Designing an antibody Fv against a WxcM-like protein from Bacteroides

Target sequence: MIENDVVIGNNVTVKCGVQIWDGIELEDGVMVGANTTFTNDMYPRSKNREWKLLKTKVCKGASIGAGTTILPGLVIGENAMIGAGSVVTKSVPAGEIWVGNPAKFLRKIDEQ

Starting Fv, with its heavy and light chains each numbered sequentially: VH: EVQLVESGGGLVQPGGSLRLSCAASGFTLSDYAIHWVRQAPGKGLEWVASIMVDLRLTYYADSVKGRFTISADTSKNTAYLQMNSLRAEDTAVYYCARNKTPALKRPFSPIDYWGQGTLVTVSS VL: DIQMTQSPSSLSASVGDRVTITCRASQSIRYSLAWYQQKPGKAPKLLIYSADDLESGVPSRFSGSRSGTDFTLTISSLQPEDFATYYCQQNYNDLYTFGQGTKVEIK

Modelled complex:
């Protein structure tokens, strides 16, 4: 499902079961793995449903593994990689690989 | 305790170059988005450029793209605006500014801290 | 390109008046709207962020609201220190676009 205010670049792959909310931007060459969830709730309890949707940006060439949850208002940096099943609670710098729940820095993408 | 101090403004001829500096104190510059915002005499605010060092992102207004370069030296906790091919319409007070929230937490937070500005005059 | 159109460009009001300044975005920016106050010779000061959140230390007479792409700054009871120029600003698309400003003069 894609809302009206979504920006999607060229050569973007979005696998099955992904919902794209308003305020989400996917730049060129981004891959979003199946059943990835972009949340729009800053506090994931059933309170305060009046919270404003924060913008989330997935930068050029970034890859998001299947089954990942991404909290609102974050940037996934250029060519960053998110491991499958991760819960991303902070923005990910360009060229880094993050995994886990909560997702943590694993290593930089190979320089060679 | 957060402070941003601009310097490097002055008088320059059209077609010339100038480099502005923004010395940050009270916080680590690389943790935040840093902006240049300008205001021509008697006119409104115009955003110029942004840098998010930790996210390796830079953005420019169309009016300056290709002529201005924003950069940072994290060892000096200082941001820079290199201005080339200056034009009369670049005459303004240039403010250095910082986002409210660290970029890794909220990359798209509002601008909250401002320096006092430095005047750039582009005139024959 | 997201354009921010402020109105009015200037206004005059008396101390105690309710003052309303509007800002219209040329497309949806959701809640990515801030309001700034600038006094002559000074840097701007953040008043409202996320369309309707009051910045810490800002008097409660200031408030913001959103209706679609229309945004409003309200000063419920104008004070002498509120003489200033007010700017709206969007940051939805990574470009920080300002409105042209509204000058508030005290009669």
């Amino acid at each position: 499902m894609i809302e009206n205010d979504v920006v999607i670049g060229n050569n973007v792959t979005v696998k099955c079961g992904v919902q794209i909310w308003d305020g989400i931007e996917l730049e060129d060459g981004v891959m979003v793995g199946a059943n990835t969830t972009f949340t729009n709730d800053m506090y994931p309890r059933s309170k305060n449903r009046e919270w404003k949707l924060l913008k989330t940006k997935v930068c050029k060439g970034a890859s998001i593994g299947a089954g990942t949850t991404i909290l609102p208002g974050l940037v996934i940096g250029e060519n960053a990689m998110i491991g499958a099943g991760s819960v991303v609670t902070k923005s990910v710098p360009a060229g880094e690989i993050w995994v886990g729940n909560p997702a943590k820095f694993l290593r930089k993408i190979d320089e060679q | 305790e957060v402070q941003l101090v601009e310097s490097g403004g002055g008088l320059v001829q059209p077609g010339g170059s100038l480099r502005l500096s923004c010395a940050a104190s009270g916080f680590t510059l690389s943790d935040y988005a840093i902006h240049w915002v300008r205001q021509a005499p008697g006119k409104g605010l115009e955003w110029v450029a942004s840098i998010m060092v930790d996210l390796r992102l830079t953005y420019y207004a169309d009016s300056v793209k290709g002529r201005f370069t924003i950069s940072a030296d994290t060892s000096k906790n200082t941001a820079y605006l290199q201005m080339n091919s200056l034009r009369a319409e670049d005459t303004a007070v240039y403010y250095c500014a910082r986002n409210k929230t660290p970029a890794l937490k909220r990359p798209f937070s509002p601008i909250d801290y401002w320096g006092q500005g430095t005047l750039v005059t582009v005139s024959s | 390109d997201i354009q921010m159109t402020q109105s009015p460009s200037s206004l005059s009001a008396s101390v105690g008046d309710r003052v309303t300044i509007t800002c219209r975005a040329s497309q949806s920016i959701r809640y990515s709207l801030a309001w700034y106050q600038q006094k002559p010779g000074k840097a701007p000061k953040l008043l409202i962020y996320s369309a309707d959140d009051l910045e810490s230390g800002v008097p409660s007479r200031f408030s913001g609201s959103r209706s679609g792409t229309d945004f409003t700054l309200t000063i419920s009871s104008l004070q002498p220190e509120d003489f200033a120029t007010y700017y709206c600003q969007q940051n939805y698309n990574d470009l920080y676009t300002f409105g042209q400003g509204t000058k508030v003069e005290i009669k």

All structures and outcomes described here are model predictions rather than experimental results.

1. Heavy Y59E/light D53Y was a poorer predicted binder than the starting design, which remained the current lead. Light D53, in CDR-L2, had formed a salt bridge with target K52, while heavy Y59, in CDR-H2, had no consistent contact. The mutant could not be placed reliably on the target. Losing the charge that paired with the lysine is a plausible cause, though the mutations were not separated.

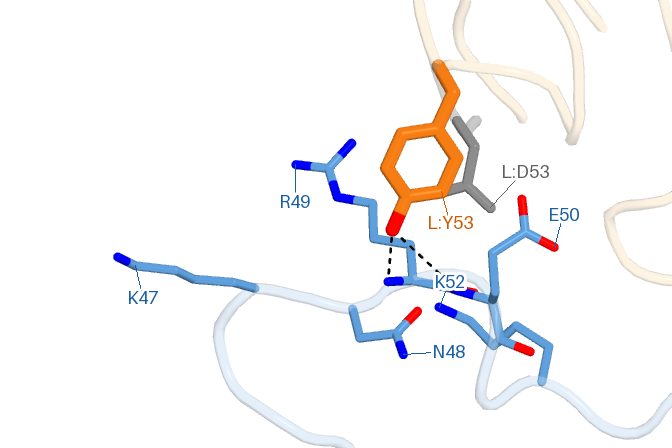
Light D53Y near target E50 and K52, with the old side chain in gray, the new one in orange and target residues in blue. Here and below, any dashes link polar atoms that lie close in one sampled model; the description keeps to bonds found in a majority of the models.

2. Heavy L57M gave a predicted gain and became the current lead. In CDR-H2, the leucine had only grazed target V75, whereas methionine settled against it, probably because its longer, flexible chain could reach the nonpolar surface. Elsewhere, light Y31 picked up target W51, and light R30 stopped resting against target D22.

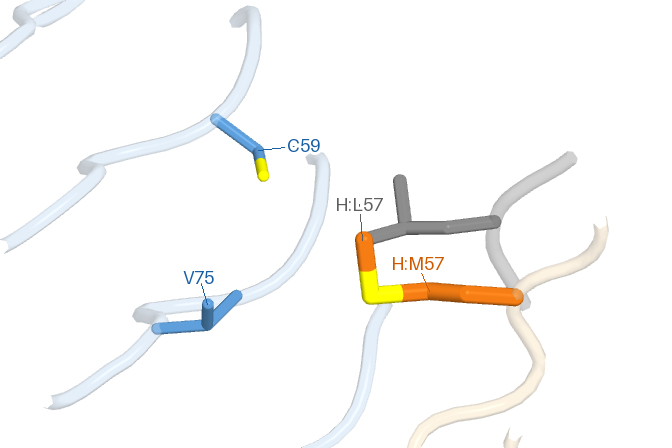
Heavy L57M with target C59 and V75.

3. Heavy R56H/heavy R106S/light Y31F ranked about level with the current lead and was not kept. Histidine at heavy 56, in CDR-H2, replaced a salt bridge to target E96 with a hydrogen bond and removed a positive charge near target K108. Serine at heavy 106, in CDR-H3, gave up a salt bridge to target E50 and contact with target L54. Light F31, in CDR-L1, still lay against target W51 and K52. The effects may have been small or may have cancelled.

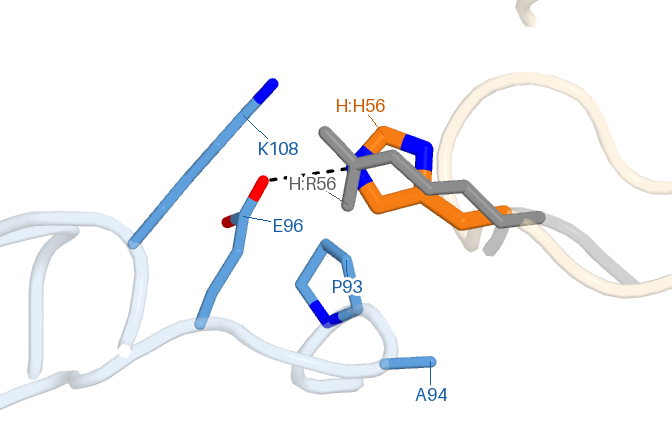
Heavy R56H with target P93, A94, E96 and K108.

4. Heavy F108D/light Y31V/light D53Y produced a large predicted loss and was discarded. Heavy F108, in CDR-H3, had covered target K57 and V75, and light Y31 had lain along target W51 and K52. Both rings were removed together with the light D53 salt bridge, and no dependable binding mode emerged. Aspartate is a poor partner for valine, but any of these mutations could have been responsible.

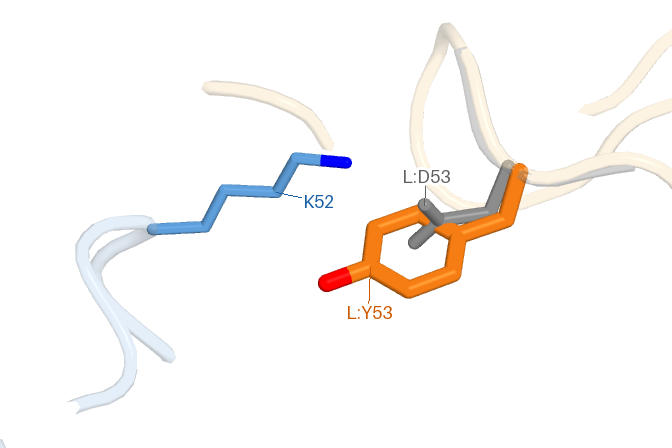
Light D53Y beside target K52, with the variant laid onto the earlier design's pose.

5. Heavy P107W/light D94S ranked far lower than the current lead and was dropped. Heavy P107, in CDR-H3, had nestled against target L74 and V75, and light D94, in CDR-L3, had paired with the charge of target K57. The mutant's placement was uncertain. Tryptophan may have been too bulky, or the loop may have needed proline's rigidity, with the missing salt bridge a further possible cost.

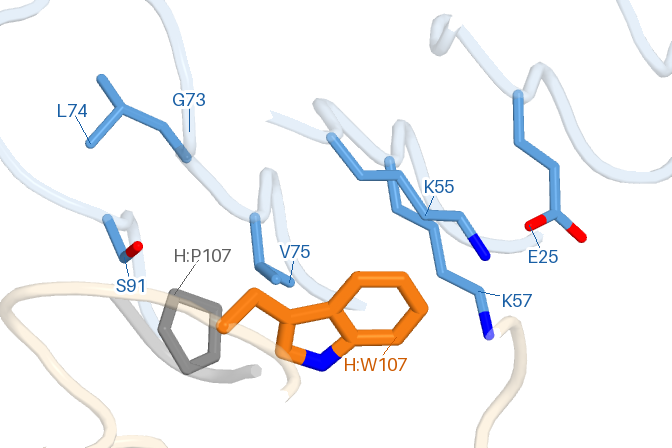
Heavy P107W with target G73, L74, V75 and neighbouring residues.

6. Light S28L/light Y92I was a poorer predicted binder, so the current lead stood. In CDR-L3, light Y92 had hydrogen-bonded to target D5 and made a backbone hydrogen bond with target K55. Isoleucine still touched that lysine but made neither bond. Leucine at light 28, in CDR-L1, only brushed target D5, as serine had. A new salt bridge from light R30 to target D5 apparently did not compensate.

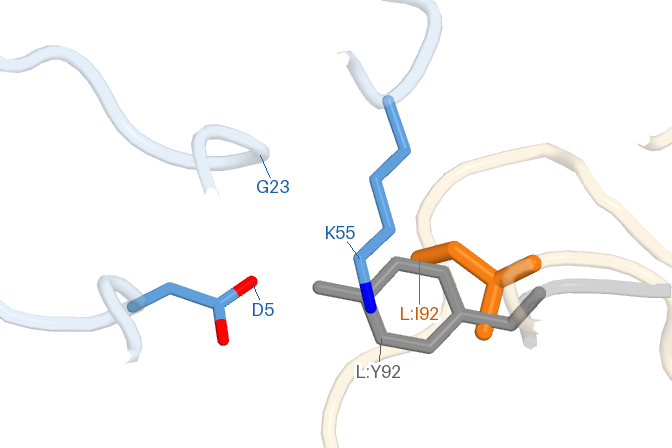
Light Y92I with target D5, G23 and K55.

7. With heavy R106F/light D53Q came a large predicted loss, and neither mutation was retained. They removed the charges that had paired with target E50 and K52, respectively, and the Fv no longer had a well-defined position. Since design 3 had tolerated losing heavy R106, suspicion fell more on light D53Q, although phenylalanine could have caused trouble of its own.

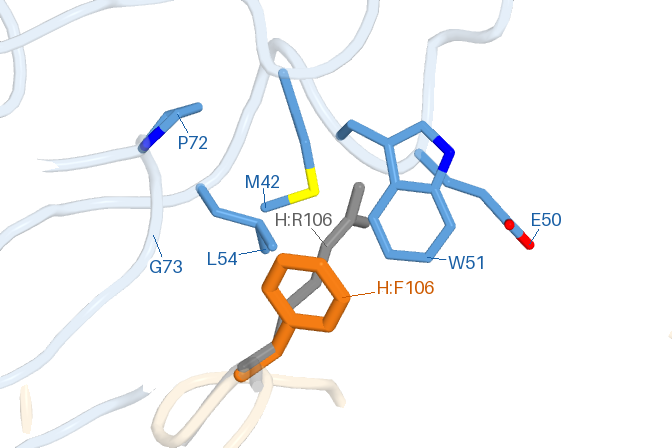
Heavy R106F with target E50, W51, L54 and neighbouring residues.

8. Heavy L55E ranked far lower and was set aside. This CDR-H2 leucine had rested against target S91 and P93, and the glutamate mutant could not be positioned with confidence. As the only mutation, it accounted for the loss. In this lead's arrangement, the site probably suited a nonpolar side chain better than a charge with no partner.

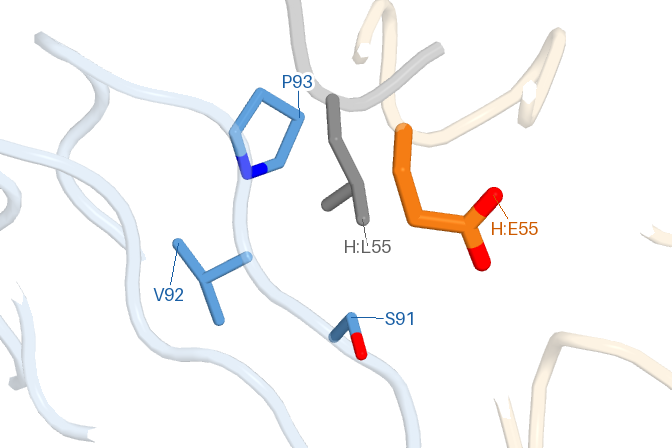
Heavy L55E with target S91, V92 and P93.

9. Light D52T/light D53T gave a predicted loss, leaving the current lead unchanged. Both CDR-L2 aspartates had formed salt bridges with target K52, and without them the modelled complex was unreliable. Threonine can hydrogen-bond but carries no charge. With both mutations aimed at the same lysine, this was the clearest sign that it favored acidic partners.

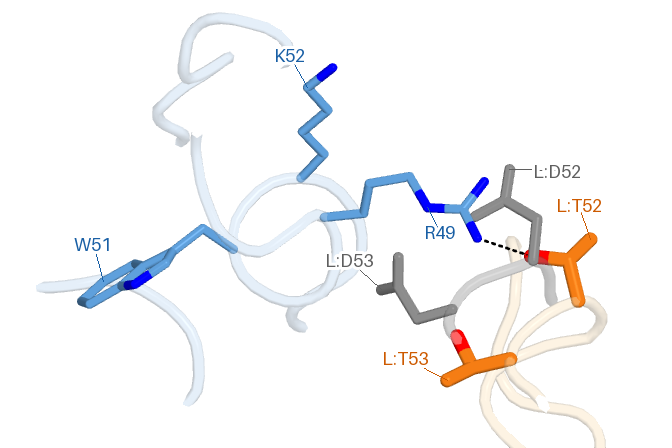
Light D52T/light D53T with target R49, W51 and K52.

10. Heavy P107L/light Y31Q was a far poorer predicted binder and went no further. The proline against target L74 and V75 and the aromatic ring against target W51 and K52 were both replaced, and no clear binding mode remained. Leucine preserved nonpolar character, so proline's shape may have mattered, but losing the ring could equally explain the result.

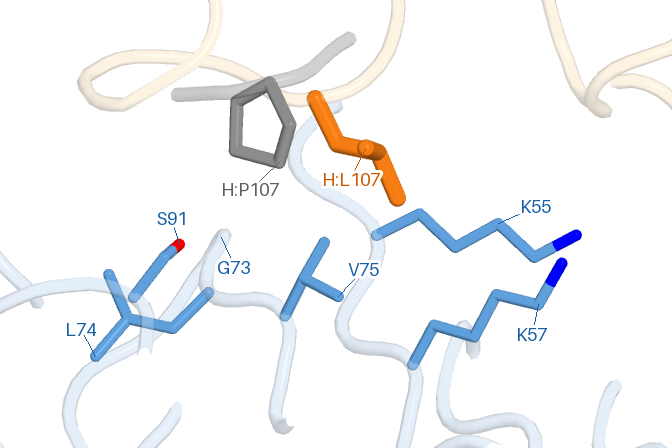
Heavy P107L with target G73, L74, V75 and neighbouring residues.

11. Heavy D54E/light D94S ranked lower and was not adopted. At heavy 54, in CDR-H2, either acid barely reached target P93. The clearer change was at light 94, where serine lost the salt bridge to target K57 and found no lasting substitute. A short, neutral side chain probably could not engage that lysine.

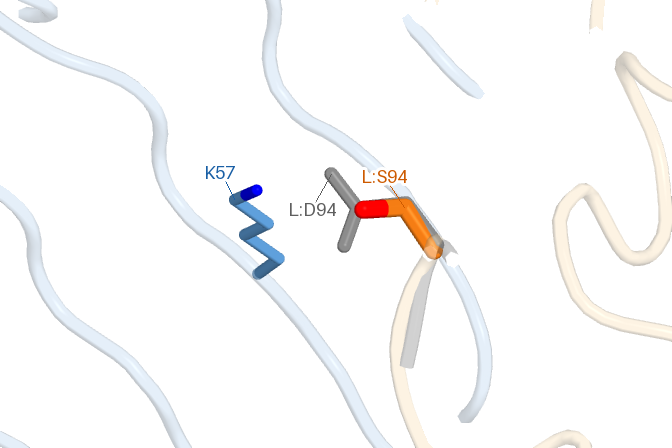
Light D94S with target K57.

12. Heavy Y59F/heavy L104R/light Y31F brought no clear predicted change, and the current lead stayed. Arginine at heavy 104, in CDR-H3, preserved the backbone hydrogen bonds to target S91 while shifting its side-chain contact to target P93. Bonds made through the backbone may explain that tolerance. Heavy F59 lost only a marginal touch on target K57, and light F31 lay against target E50 and K52, suggesting that the tyrosine hydroxyl was dispensable.

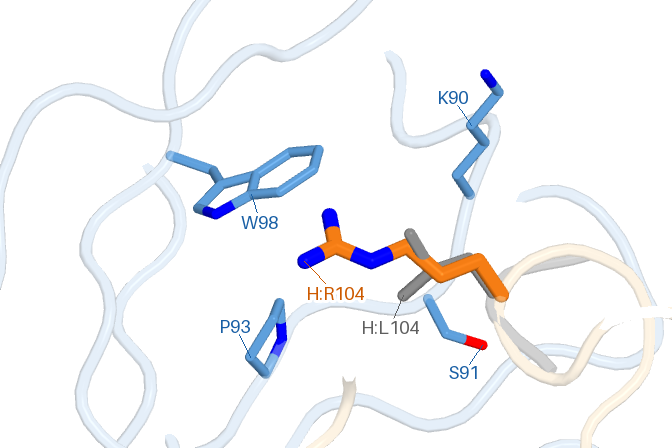
Heavy L104R with target K90, S91, P93 and W98.

13. Heavy R56E/light N93D led to a large predicted loss and was rejected. Heavy R56 had formed a salt bridge with target E96 and a hydrogen bond to the backbone of target A94, while light N93, in CDR-L3, had only skimmed target K55. The new arrangement was uncertain. Repulsion between the introduced glutamate and target E96 is a likely contributor, despite the nearby positive charge of target K108.

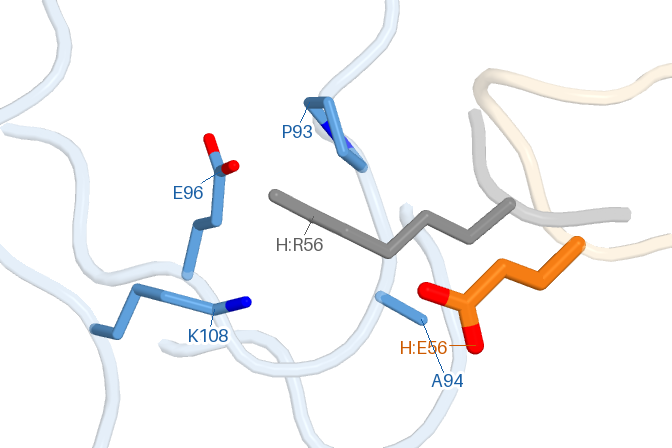
Heavy R56E with target P93, A94, E96 and K108.

14. Heavy T101L/light S28Y ranked higher and became the current lead. Tyrosine at light 28 made substantial contact with target D5, which serine and leucine had only grazed. Leucine at heavy 101, in CDR-H3, lightly touched target E50 and L53, where threonine had made no regular contact. The added surface may have outweighed the hydrogen bonds lost from heavy R56 to target A94 and from light Y92 to target D5.

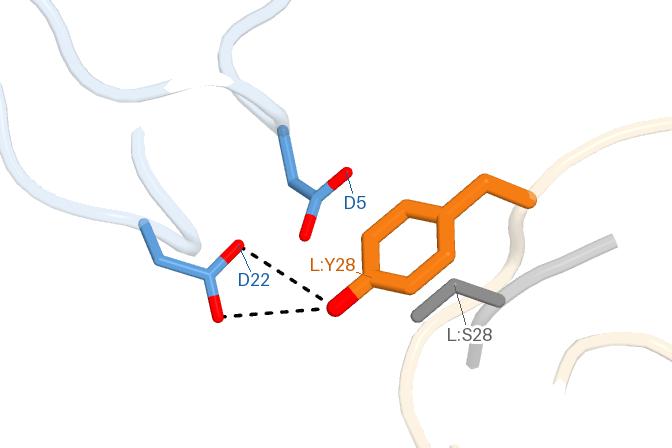
Light S28Y with target D5 and D22.

15. Heavy L55E/heavy R106Y/light D94Q was a better predicted binder, and all three mutations were carried forward. The Fv shifted on the target. Heavy Y106 traded the salt bridge for broad contact with target E50, L53 and L54, light Q94 held target K57 through a hydrogen bond, and heavy K105 gained a salt bridge to target D41. Heavy E55 remained against target S91 but lost the leucine's backbone hydrogen bond to target A94. Given design 8, the changed surroundings may have accommodated this glutamate, or the other mutations may have outweighed its cost.

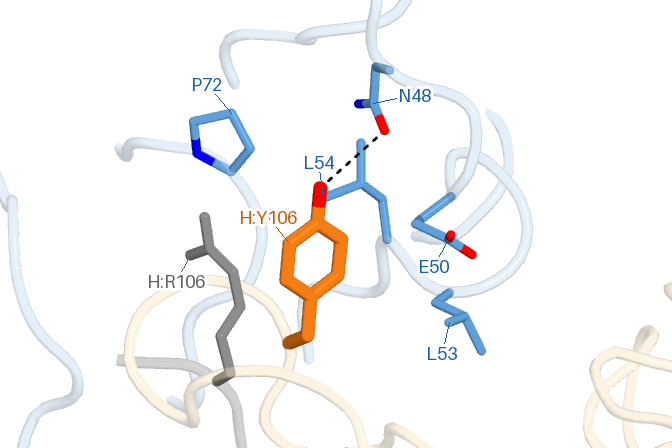
Heavy R106Y with target N48, E50, L53, L54 and P72.

16. Heavy L104E/heavy D112A/light N91F yielded a predicted gain and took over as the current lead. In CDR-L3, phenylalanine at light 91 pressed against target L53, which asparagine had scarcely reached, making a natural nonpolar pairing. Heavy 104 left target K90 for faint contact with target G73 and L74, and heavy 112, in CDR-H3, had no stable contact before or after. The phenylalanine offered the readiest explanation, but it was not tested alone.

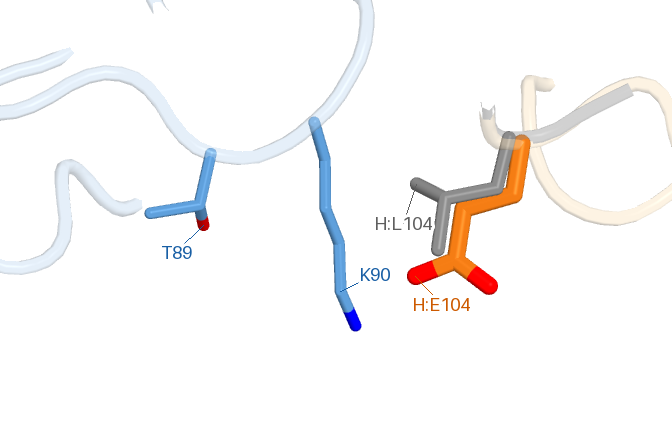
Heavy L104E with target T89 and K90.

17. Heavy R56N/light R30V ranked far lower and was not kept. Asparagine at heavy 56 lost the salt bridge to target E96 and barely met target P93. In CDR-L1, light R30 had hydrogen-bonded to the backbone of target K52 and L54, which valine's side chain cannot do, and the valine lay against target D5 instead. Contacts with target W51, L53 and K55 also fell away, suggesting that the arginines had helped seat the wider interface.

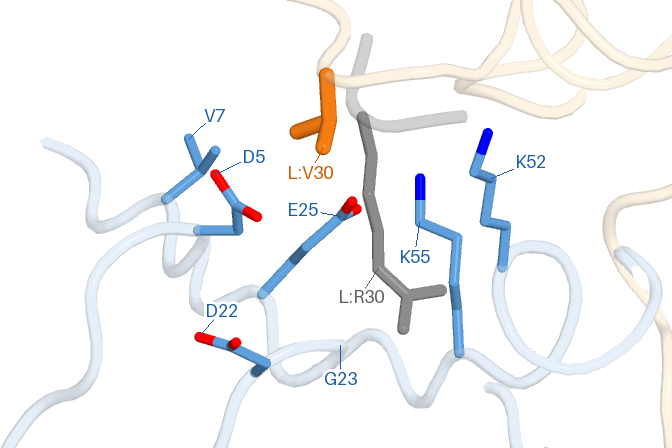
Light R30V with target D5, G23, K52 and neighbouring residues.

Design 16 was the best overall, a far better predicted binder than the start, with a confidently modelled interface. It carried heavy L55E/L57M/T101L/L104E/R106Y/D112A and light S28Y/N91F/D94Q.

Final sequence: VH: EVQLVESGGGLVQPGGSLRLSCAASGFTLSDYAIHWVRQAPGKGLEWVASIMVDERMTYYADSVKGRFTISADTSKNTAYLQMNSLRAEDTAVYYCARNKLPAEKYPFSPIAYWGQGTLVTVSS VL: DIQMTQSPSSLSASVGDRVTITCRASQYIRYSLAWYQQKPGKAPKLLIYSADDLESGVPSRFSGSRSGTDFTLTISSLQPEDFATYYCQQFYNQLYTFGQGTKVEIK

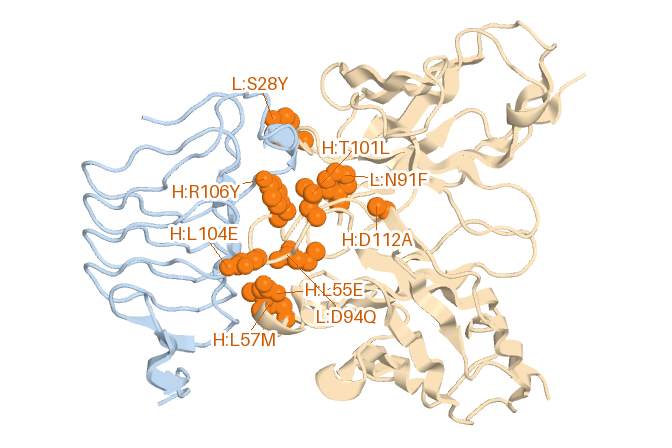
The final complex, with the target in pale blue, the binder in pale orange and side chains that differ from the start as orange spheres.

The predictions favor nonpolar coverage of two target patches. Around target V75, that meant methionine at heavy 57, proline at heavy 107 and phenylalanine at heavy 108. Around target L53 and L54, it meant leucine at heavy 101, tyrosine at heavy 106 and phenylalanine at light 91. They also favor an aromatic ring at light 31 beside target K52, and tyrosines at light 28 and 92 for target D5 and K55. Among the gains, only heavy L57M was isolated.

Around these patches, the predictions favor matched polar partners: aspartates at light 52 and 53 for target K52, arginine at heavy 56 for target E96 (histidine was tolerated), and glutamine or aspartate at light 94 for target K57. In the final model, light R30 also reached the target backbone and heavy K105 paired with target D41. Heavy 104 accepted varied side chains.

The predictions argue against neutralizing the CDR-L2 acids, facing target E96 with another acid, replacing heavy P107, removing the rings at heavy 108 or light 31 and 92, or shortening light 30 and 94, although this evidence came from combined mutations. Glutamate at heavy 55 calls for caution, since it gave a large predicted loss alone and appeared in a gain only alongside other mutations and a shifted pose.